# Reading a nanobody interface with ribose-5-phosphate isomerase

The target is ribose-5-phosphate isomerase from Rhabditida.

Target sequence: MATRVTLEGAKRAAAFAAGERHVFSGCRLGVGSGSTAKYLVEFLEDRIKTGKLKDIVCVPTSFLTRKWLLDAGISVTNLEQNPELDVCIDGADEVDVNLNLIKGWWPL

Starting nanobody, numbered sequentially like the target: QVQLVESGGALVQPGGSLRLSCAASGFTSPIISARWYRQAPGKEREWVAGMGYRTGRKSYEDSVKGRFTISRDDARNTVYLQMNSLKPEDTAVYYCNVDSDGDYWGQGTQVTVSS

Backbone model:
Amino acid sequence: MATRVTLEGAKRAAAFAAGERHVFSGCRLGVGSGSTAKYLVEFLEDRIKTGKLKDIVCVPTSFLTRKWLLDAGISVTNLEQNPELDVCIDGADEVDVNLNLIKGWWPL
Amino acid sequence: QVQLVESGGALVQPGGSLRLSCAASGFTSPIISARWYRQAPGKEREWVAGMGYRTGRKSYEDSVKGRFTISRDDARNTVYLQMNSLKPEDTAVYYCNVDSDGDYWGQGTQVTVSS
């Protein structure tokens, strides 16, 4: 039987790939919304718990993303206290190093 | 074409110092981060130090904090790793990694700390 990849499994794999490529220890990271964001938070939790990532602080785009980050024990901040971010991941394929994507996604 | 070229690896006595360089060329997109990794014989490659280009934030593996410093010279498009108080357990091949419009790696430079 051929190996099957579910839609959710594909989203998880893509979010983990984005995390592996773009997130580094010491990073100030913008985290988008939706089911891709859920898997990025899962990635962060695993890598922080295993010591592979350190000193990560996130700015969420929504209250739901904020809840997921806090539930995972990940440090959360806001743009007022941390006006410069290193990278923003709003989907598995979307990365922005200049804040253009997050200006429309930060309603808080 | 993007290239990363590490240099500065050498044989050095315990307690000595080395500075590794990672010369970057051909980048047309902003660099997100630069990182140093190392791999000792028979071990998995491990992260050593990293730096965010936008914020300038630096982070280090616990075993190298206070001894190693990551830095950069934007005029020379080069990332450095200053390694002080070297120990035999620092012996490894050191790799430079840069994230930009792609995930780029150098070929590595050998550091050997032995008397």

All structures and binding outcomes here come from computer predictions, not measurements.

## Across the binder's three CDR loops

Gly102, in the binder's CDR3, only grazes target Arg21. Does predicted binding go down after the Gly102Lys mutation?

Result: Yes, it goes down, and the starting design remains the parent. The mutant cannot be placed confidently on the target. Lysine may bring an unwelcome positive charge near Arg21, or the loop may need glycine's flexibility.

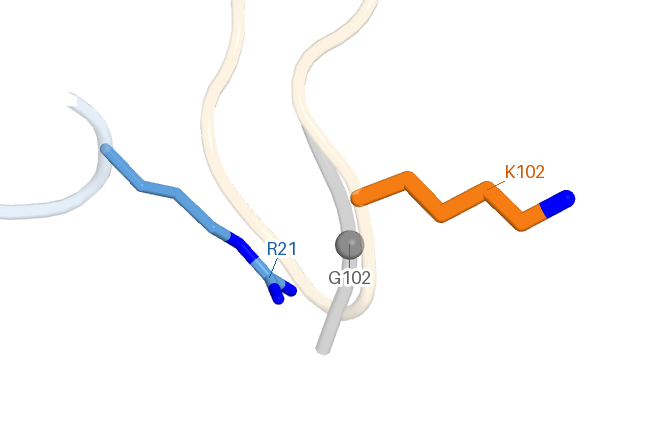
Gly102Lys near target Arg21, with the old side chain gray, the new one orange and target residues blue. The close-ups each come from a single predicted structure, whose polar contacts are dashed; the text follows the consensus of the predictions, so the two can differ.

Binder Ile32, in CDR1, rests against target Val97. Does Ile32Trp show enhanced predicted affinity over the parent?

Result: No, it is diminished, and the model finds no reliable binding arrangement. Tryptophan is also hydrophobic, so the likely problem is shape: its broad ring may not fit where isoleucine does.

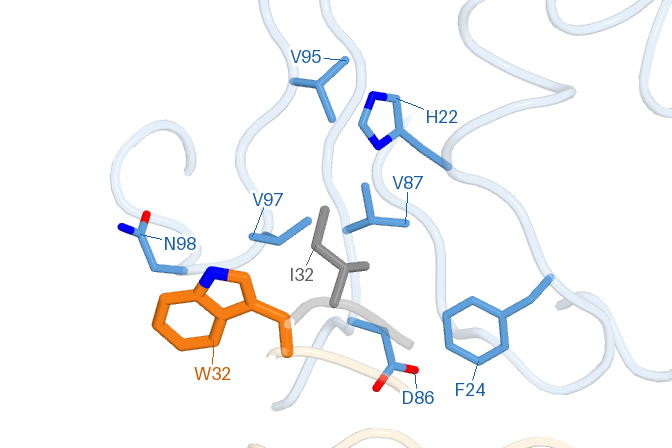
Ile32Trp amid target residues including Val95 and Val97.

Binder Gly52, in CDR2, makes faint contact with target Phe24 and Asp86. How does Gly52Leu compare with the parent?

Result: It probably underperforms the parent, and its position on the target is uncertain. A branched, purely nonpolar side chain may be a poor match for a spot bordered by an aspartate.

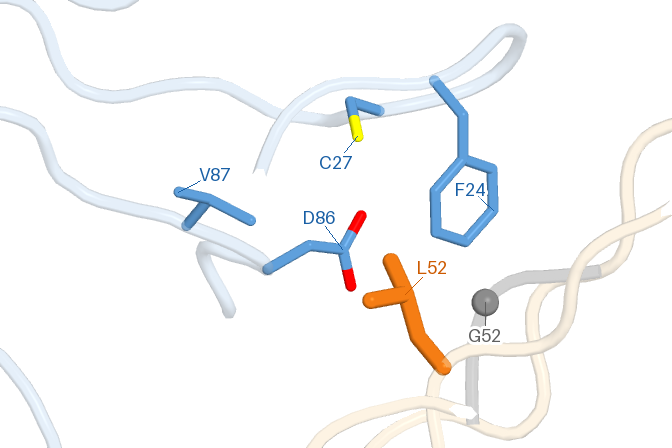
Gly52Leu with target Phe24, Cys27, Asp86 and Val87.

Binder Pro30, in CDR1, brushes target Val97. Does Pro30Phe retain, exceed or fall short of the parent's predicted binding?

Result: It exceeds it and becomes the new parent. Phe30 makes no consistent contact with the target, so contacts do not explain the gain. Removing proline's backbone constraint may let the loop settle better.

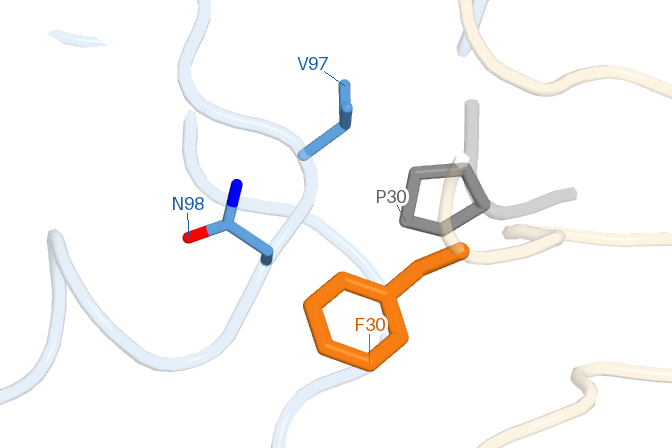
Pro30Phe beside target Val97 and Asn98.

## Polar side chains in CDR2 and CDR1

Binder Ser59, in CDR2, lies against target Ser25 and Asp55, hydrogen bonding to the latter. Does Ser59Asp lower predicted binding?

Result: Yes, it drops sharply, and no dependable complex emerges. Serine can donate a hydrogen bond to Asp55, whereas a second negatively charged aspartate would probably repel it.

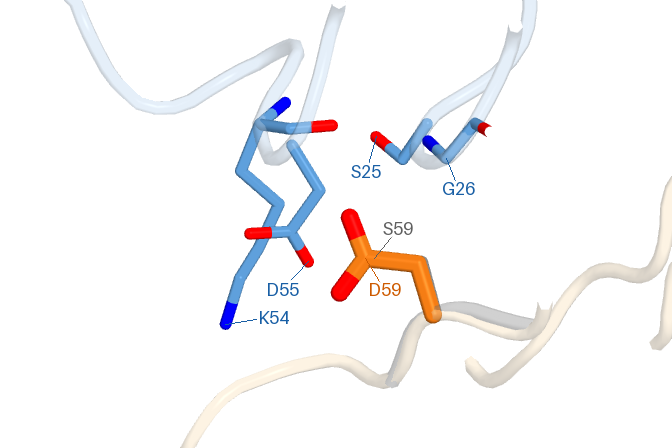
Ser59Asp laid onto the parent's pose, near target Ser25 and Asp55.

Binder Arg57, in CDR2, hydrogen bonds to the backbone of target Gly26 and Asp55. It also presses against Gly26 and Arg28, close to the latter's positive charge. Is affinity predicted to be enhanced in Arg57Trp?

Result: No, it is greatly diminished, with no trustworthy placement. Arginine's reach and its ability to donate several hydrogen bonds probably outweigh the cost of sitting near a like charge.

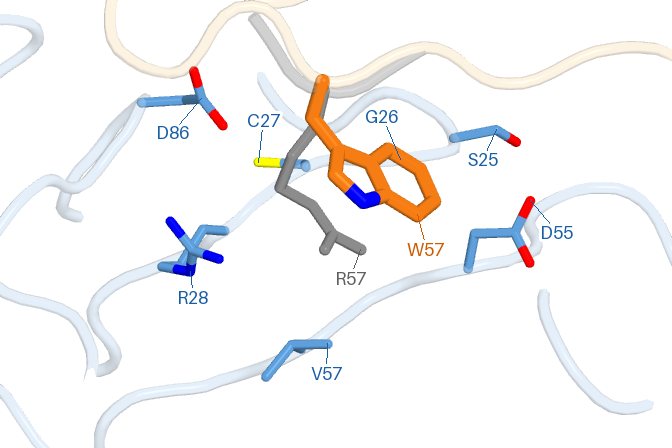
Arg57Trp laid onto the parent's pose, near target Gly26, Arg28, Asp55 and Asp86.

Binder Arg35, in CDR1, hydrogen bonds to the backbone of target Arg21 and leans on Phe24. How does Arg35Leu affect the modelled binding?

Result: The mutant probably underperforms the parent. Leu35 still meets Phe24 but cannot make the hydrogen bond. Elsewhere, binder Arg54 and Thr55 lose contact with target Leu99 and Leu85, respectively, and binder Ser59 trades packing on target Ser25 for a bond to its backbone. Hydrophobic contact alone seems insufficient at position 35.

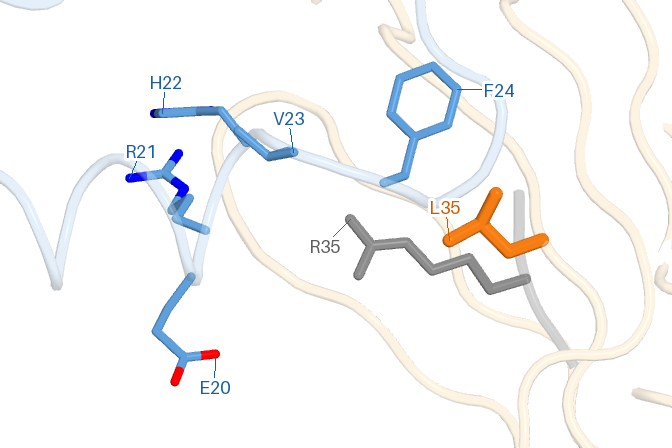
Arg35Leu with the target stretch from Glu20 to Phe24.

Binder Arg54, in CDR2, lies against target Glu84 and Leu99. Does Arg54Trp keep, surpass or fall short of the parent's computed binding?

Result: It falls far short, and the model cannot settle on a complex. A flexible, positive side chain plausibly suits the neighborhood of acidic Glu84 better than a rigid, neutral ring.

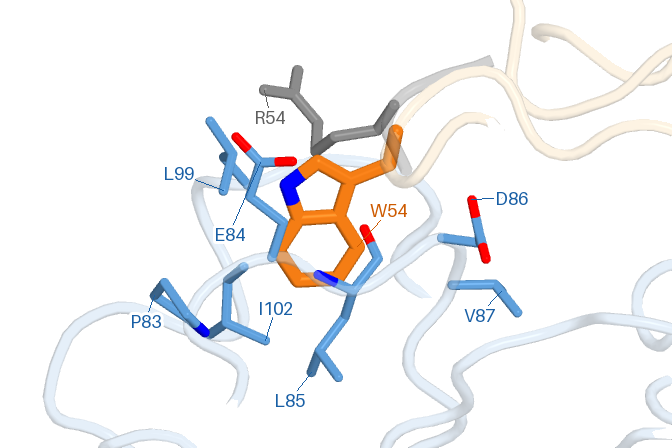
Arg54Trp laid onto the parent's pose, near target Glu84, Asp86 and Leu99.

## CDR3 and CDR2 against charged target residues

Binder Asp103, in CDR3, is only lightly in touch with target Arg21. Does predicted binding decline with Asp103Trp?

Result: No, it rises instead, and the new parent carries Pro30Phe + Asp103Trp. Trp103 settles against target Glu20 and Arg21. Long charged side chains have hydrocarbon stems that an aromatic ring can cover, which may be worth more than a loosely placed opposite charge.

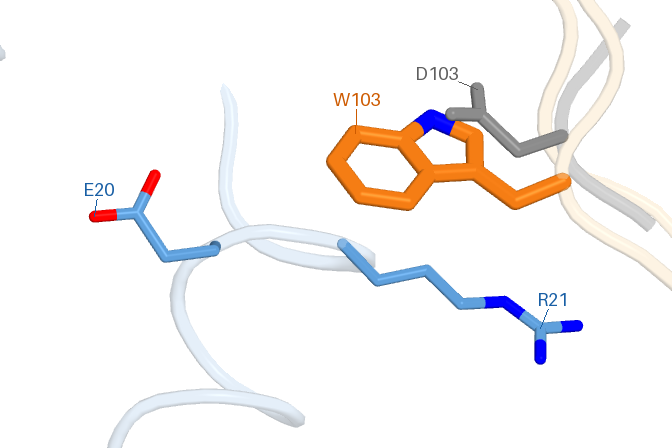
Asp103Trp beside target Glu20 and Arg21.

In this parent, binder Arg54 just skims target Glu84, Leu85 and Asp86. Does Arg54Tyr have enhanced predicted affinity?

Result: No, it is diminished. Tyr54 contacts target Glu84 and Trp106, while binder Thr55 loses its contact with Glu84. As with tryptophan, a ring seems a poor substitute for a flexible positive charge near these acidic residues, even when it finds surface to touch.

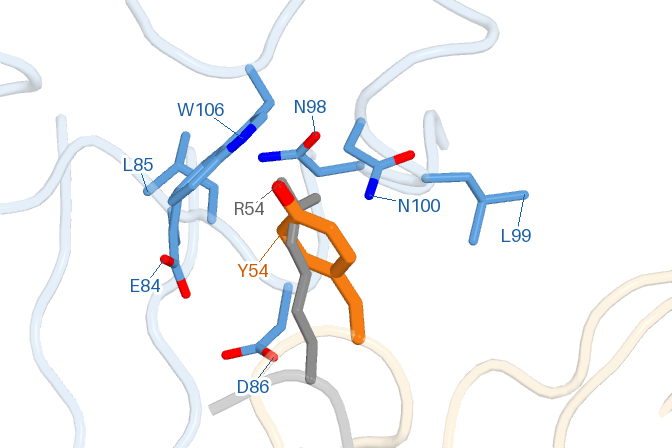
Arg54Tyr among target residues including Glu84, Asp86 and Trp106.

Binder Asp99, in CDR3, forms a salt bridge with target Arg21 and a hydrogen bond with His22. How does Asp99Glu fare against the parent?

Result: It is predicted to underperform by a wide margin and has no well-defined binding position. The charge is unchanged, so the extra methylene probably puts the carboxylate out of register with its partners.

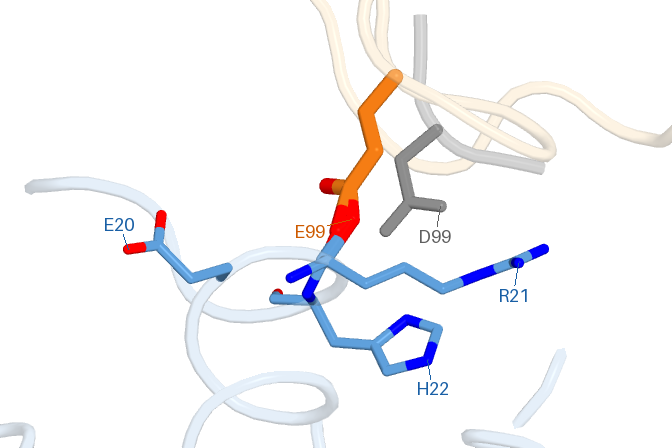
Asp99Glu with target Glu20, Arg21 and His22.

## CDR1 and CDR2 around target Phe24, Asp86 and Val97

Binder Ser33, in CDR1, sits against target Phe24. Does Ser33Thr retain, exceed or fall short of the parent's predicted binding?

Result: It falls well short, although Thr33 still touches Phe24. Binder Arg57 gains a salt bridge to target Asp86, binder Ser59 moves its hydrogen bond from target Asp55 to the Ser25 backbone, and framework Trp47 loses contact with target Lys54. These scattered changes suggest that the added methyl group nudges the whole binder into a poorer fit.

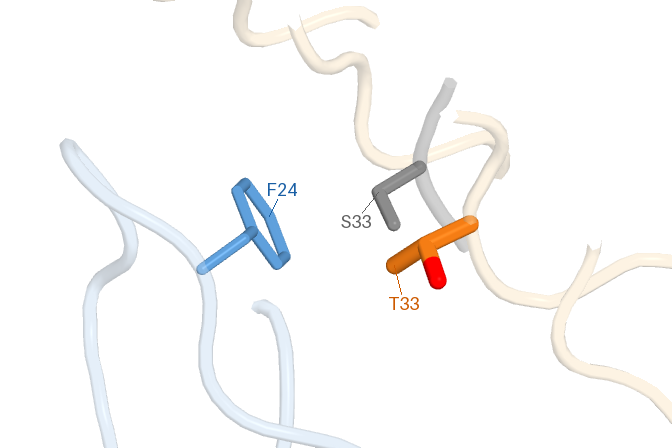
Ser33Thr against target Phe24.

Binder Ile32 now makes only glancing contact with target His22, Asp86 and Val87. Does Ile32Thr reduce predicted binding?

Result: Yes, steeply, and the mutant's placement is unreliable. Such light contacts hardly explain the loss. Since both bulky tryptophan and small, polar threonine fare worse, isoleucine's size and nonpolar character may help shape the loop.

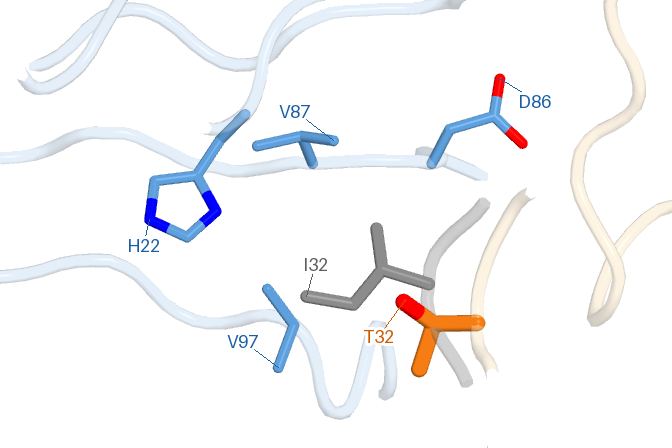
Ile32Thr with target His22, Asp86, Val87 and Val97.

Binder Gly52 still only grazes target Phe24 and Asp86. Does Gly52Tyr show enhanced affinity over the parent in the predictions?

Result: Yes, greatly enhanced, and this mutant becomes the parent. Tyr52 hydrogen bonds to the backbone of target His22 and Phe24 and nestles against Phe24, Cys27 and Asp86. Binder Phe30 and Ile32 gain contact with target Val97 and Val95, respectively, and binder Arg35 gains a bond to the target Glu20 backbone. In exchange, binder Trp47 lets go of target Lys54, and binder Ser59 loses its Ser25 packing and Asp55 bond.

Tyrosine's flat ring and polar tip probably fill and anchor this space in a way leucine cannot, though leucine was tried in an earlier parent.

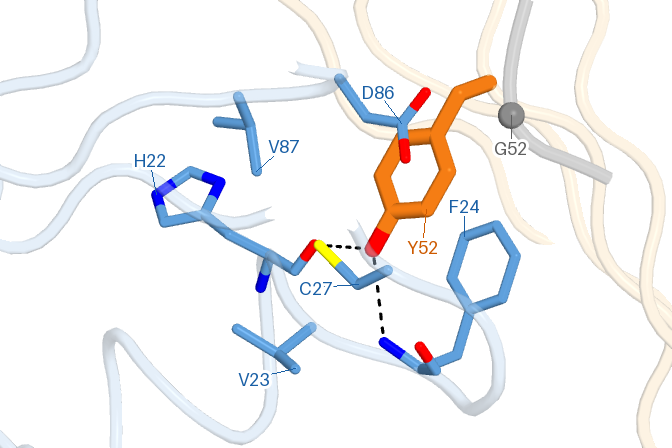
Gly52Tyr among target residues including His22, Phe24, Cys27 and Asp86.

Binder Gly50, in CDR2, has marginal contact with target Phe24. How does Gly50Val compare with the parent?

Result: It is expected to underperform heavily. Val50 reaches Phe24, but binder Ser33 and Tyr52 both lose their packing against that ring, and binder Arg35 loses its bond to the target Glu20 backbone. Valine appears to crowd Phe24 away from better partners.

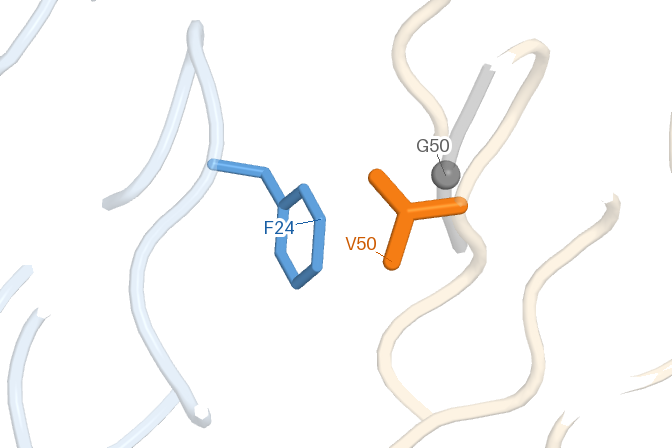
Gly50Val next to target Phe24.

Binder Arg57 now lies against target Asp86, forms a salt bridge with it and hydrogen bonds to the Glu84 backbone, while remaining near positive Arg28. Does Arg57Glu hold, exceed or fall short of the parent's modelled binding?

Result: It falls far short, with no convincing arrangement on the target. Glutamate could attract Arg28, but it would probably repel Asp86 and cannot donate the backbone bond. Like the tryptophan mutant, it points to arginine's polar bonds mattering more than the nearby like charge.

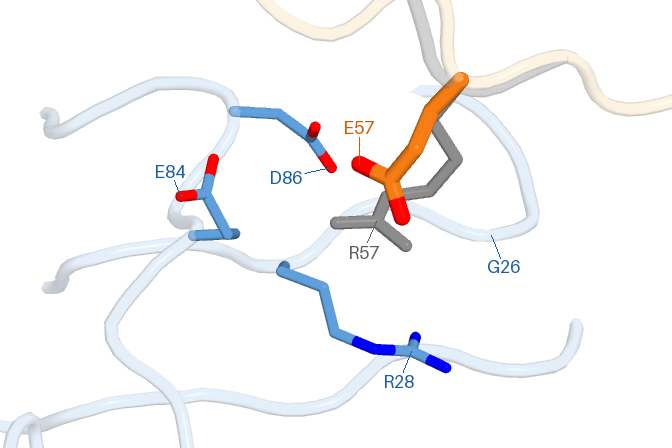
Arg57Glu laid onto the parent's pose, near target Arg28, Glu84 and Asp86.

Binder Phe30 now rests on target Val97. Does predicted binding go down after Phe30Gln?

Result: No, it stays about level, and the parent is kept. Gln30 barely reaches Val97, so the ring's contact seems to add little. This fits the idea that the earlier gain came from removing proline, without proving it.

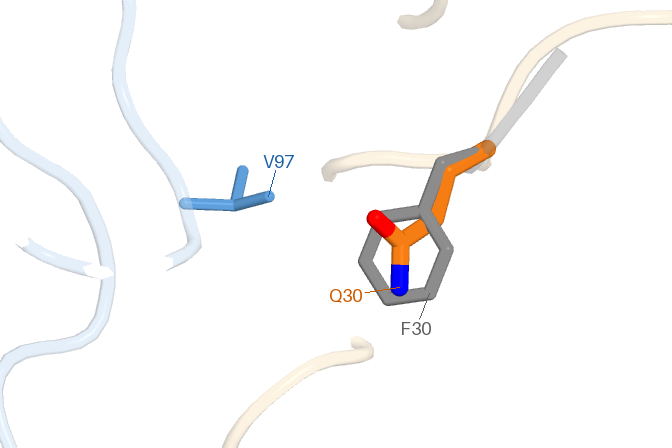
Phe30Gln beside target Val97.

## What the target asks of a binder

The best design carries Pro30Phe + Gly52Tyr + Asp103Trp. It is predicted to bind far better than the starting nanobody, with a confidently modelled interface.

Final sequence: QVQLVESGGALVQPGGSLRLSCAASGFTSFIISARWYRQAPGKEREWVAGMYYRTGRKSYEDSVKGRFTISRDDARNTVYLQMNSLKPEDTAVYYCNVDSDGWYWGQGTQVTVSS

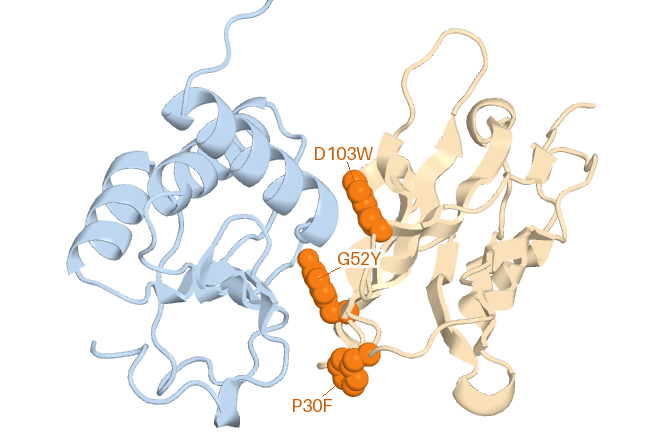
The final complex, with the target pale blue, the binder pale orange and the side chains that differ from the start as orange spheres.

The predictions favor a close fit around target Phe24. Binder Tyr52, the largest single gain, supplies both a ring to pack there and hydrogen bonds to the target backbone. Binder Arg35 and Trp47 also meet Phe24, while neighboring positions do best small, as in Ser33 and Gly50.

At target Glu20, Arg21 and His22, the models favor the short acid of binder Asp99, the broad ring of Trp103 and the backbone bonds made by Arg35. Near acidic target Glu84 and Asp86, they favor long, positive side chains at binder positions 54 and 57. Against target Val95 and Val97, binder position 32 prefers a medium hydrophobic residue such as isoleucine, while position 30 accepts phenylalanine or glutamine.

On the binder, the predictions argue against acids at 57 and 59, lysine at 102, rings in place of Arg54 or Arg57, leucine at 35 or 52, and tryptophan or threonine at 32. They also disfavor added bulk at 33, 50 and 99, where even a small extension carries a large predicted cost.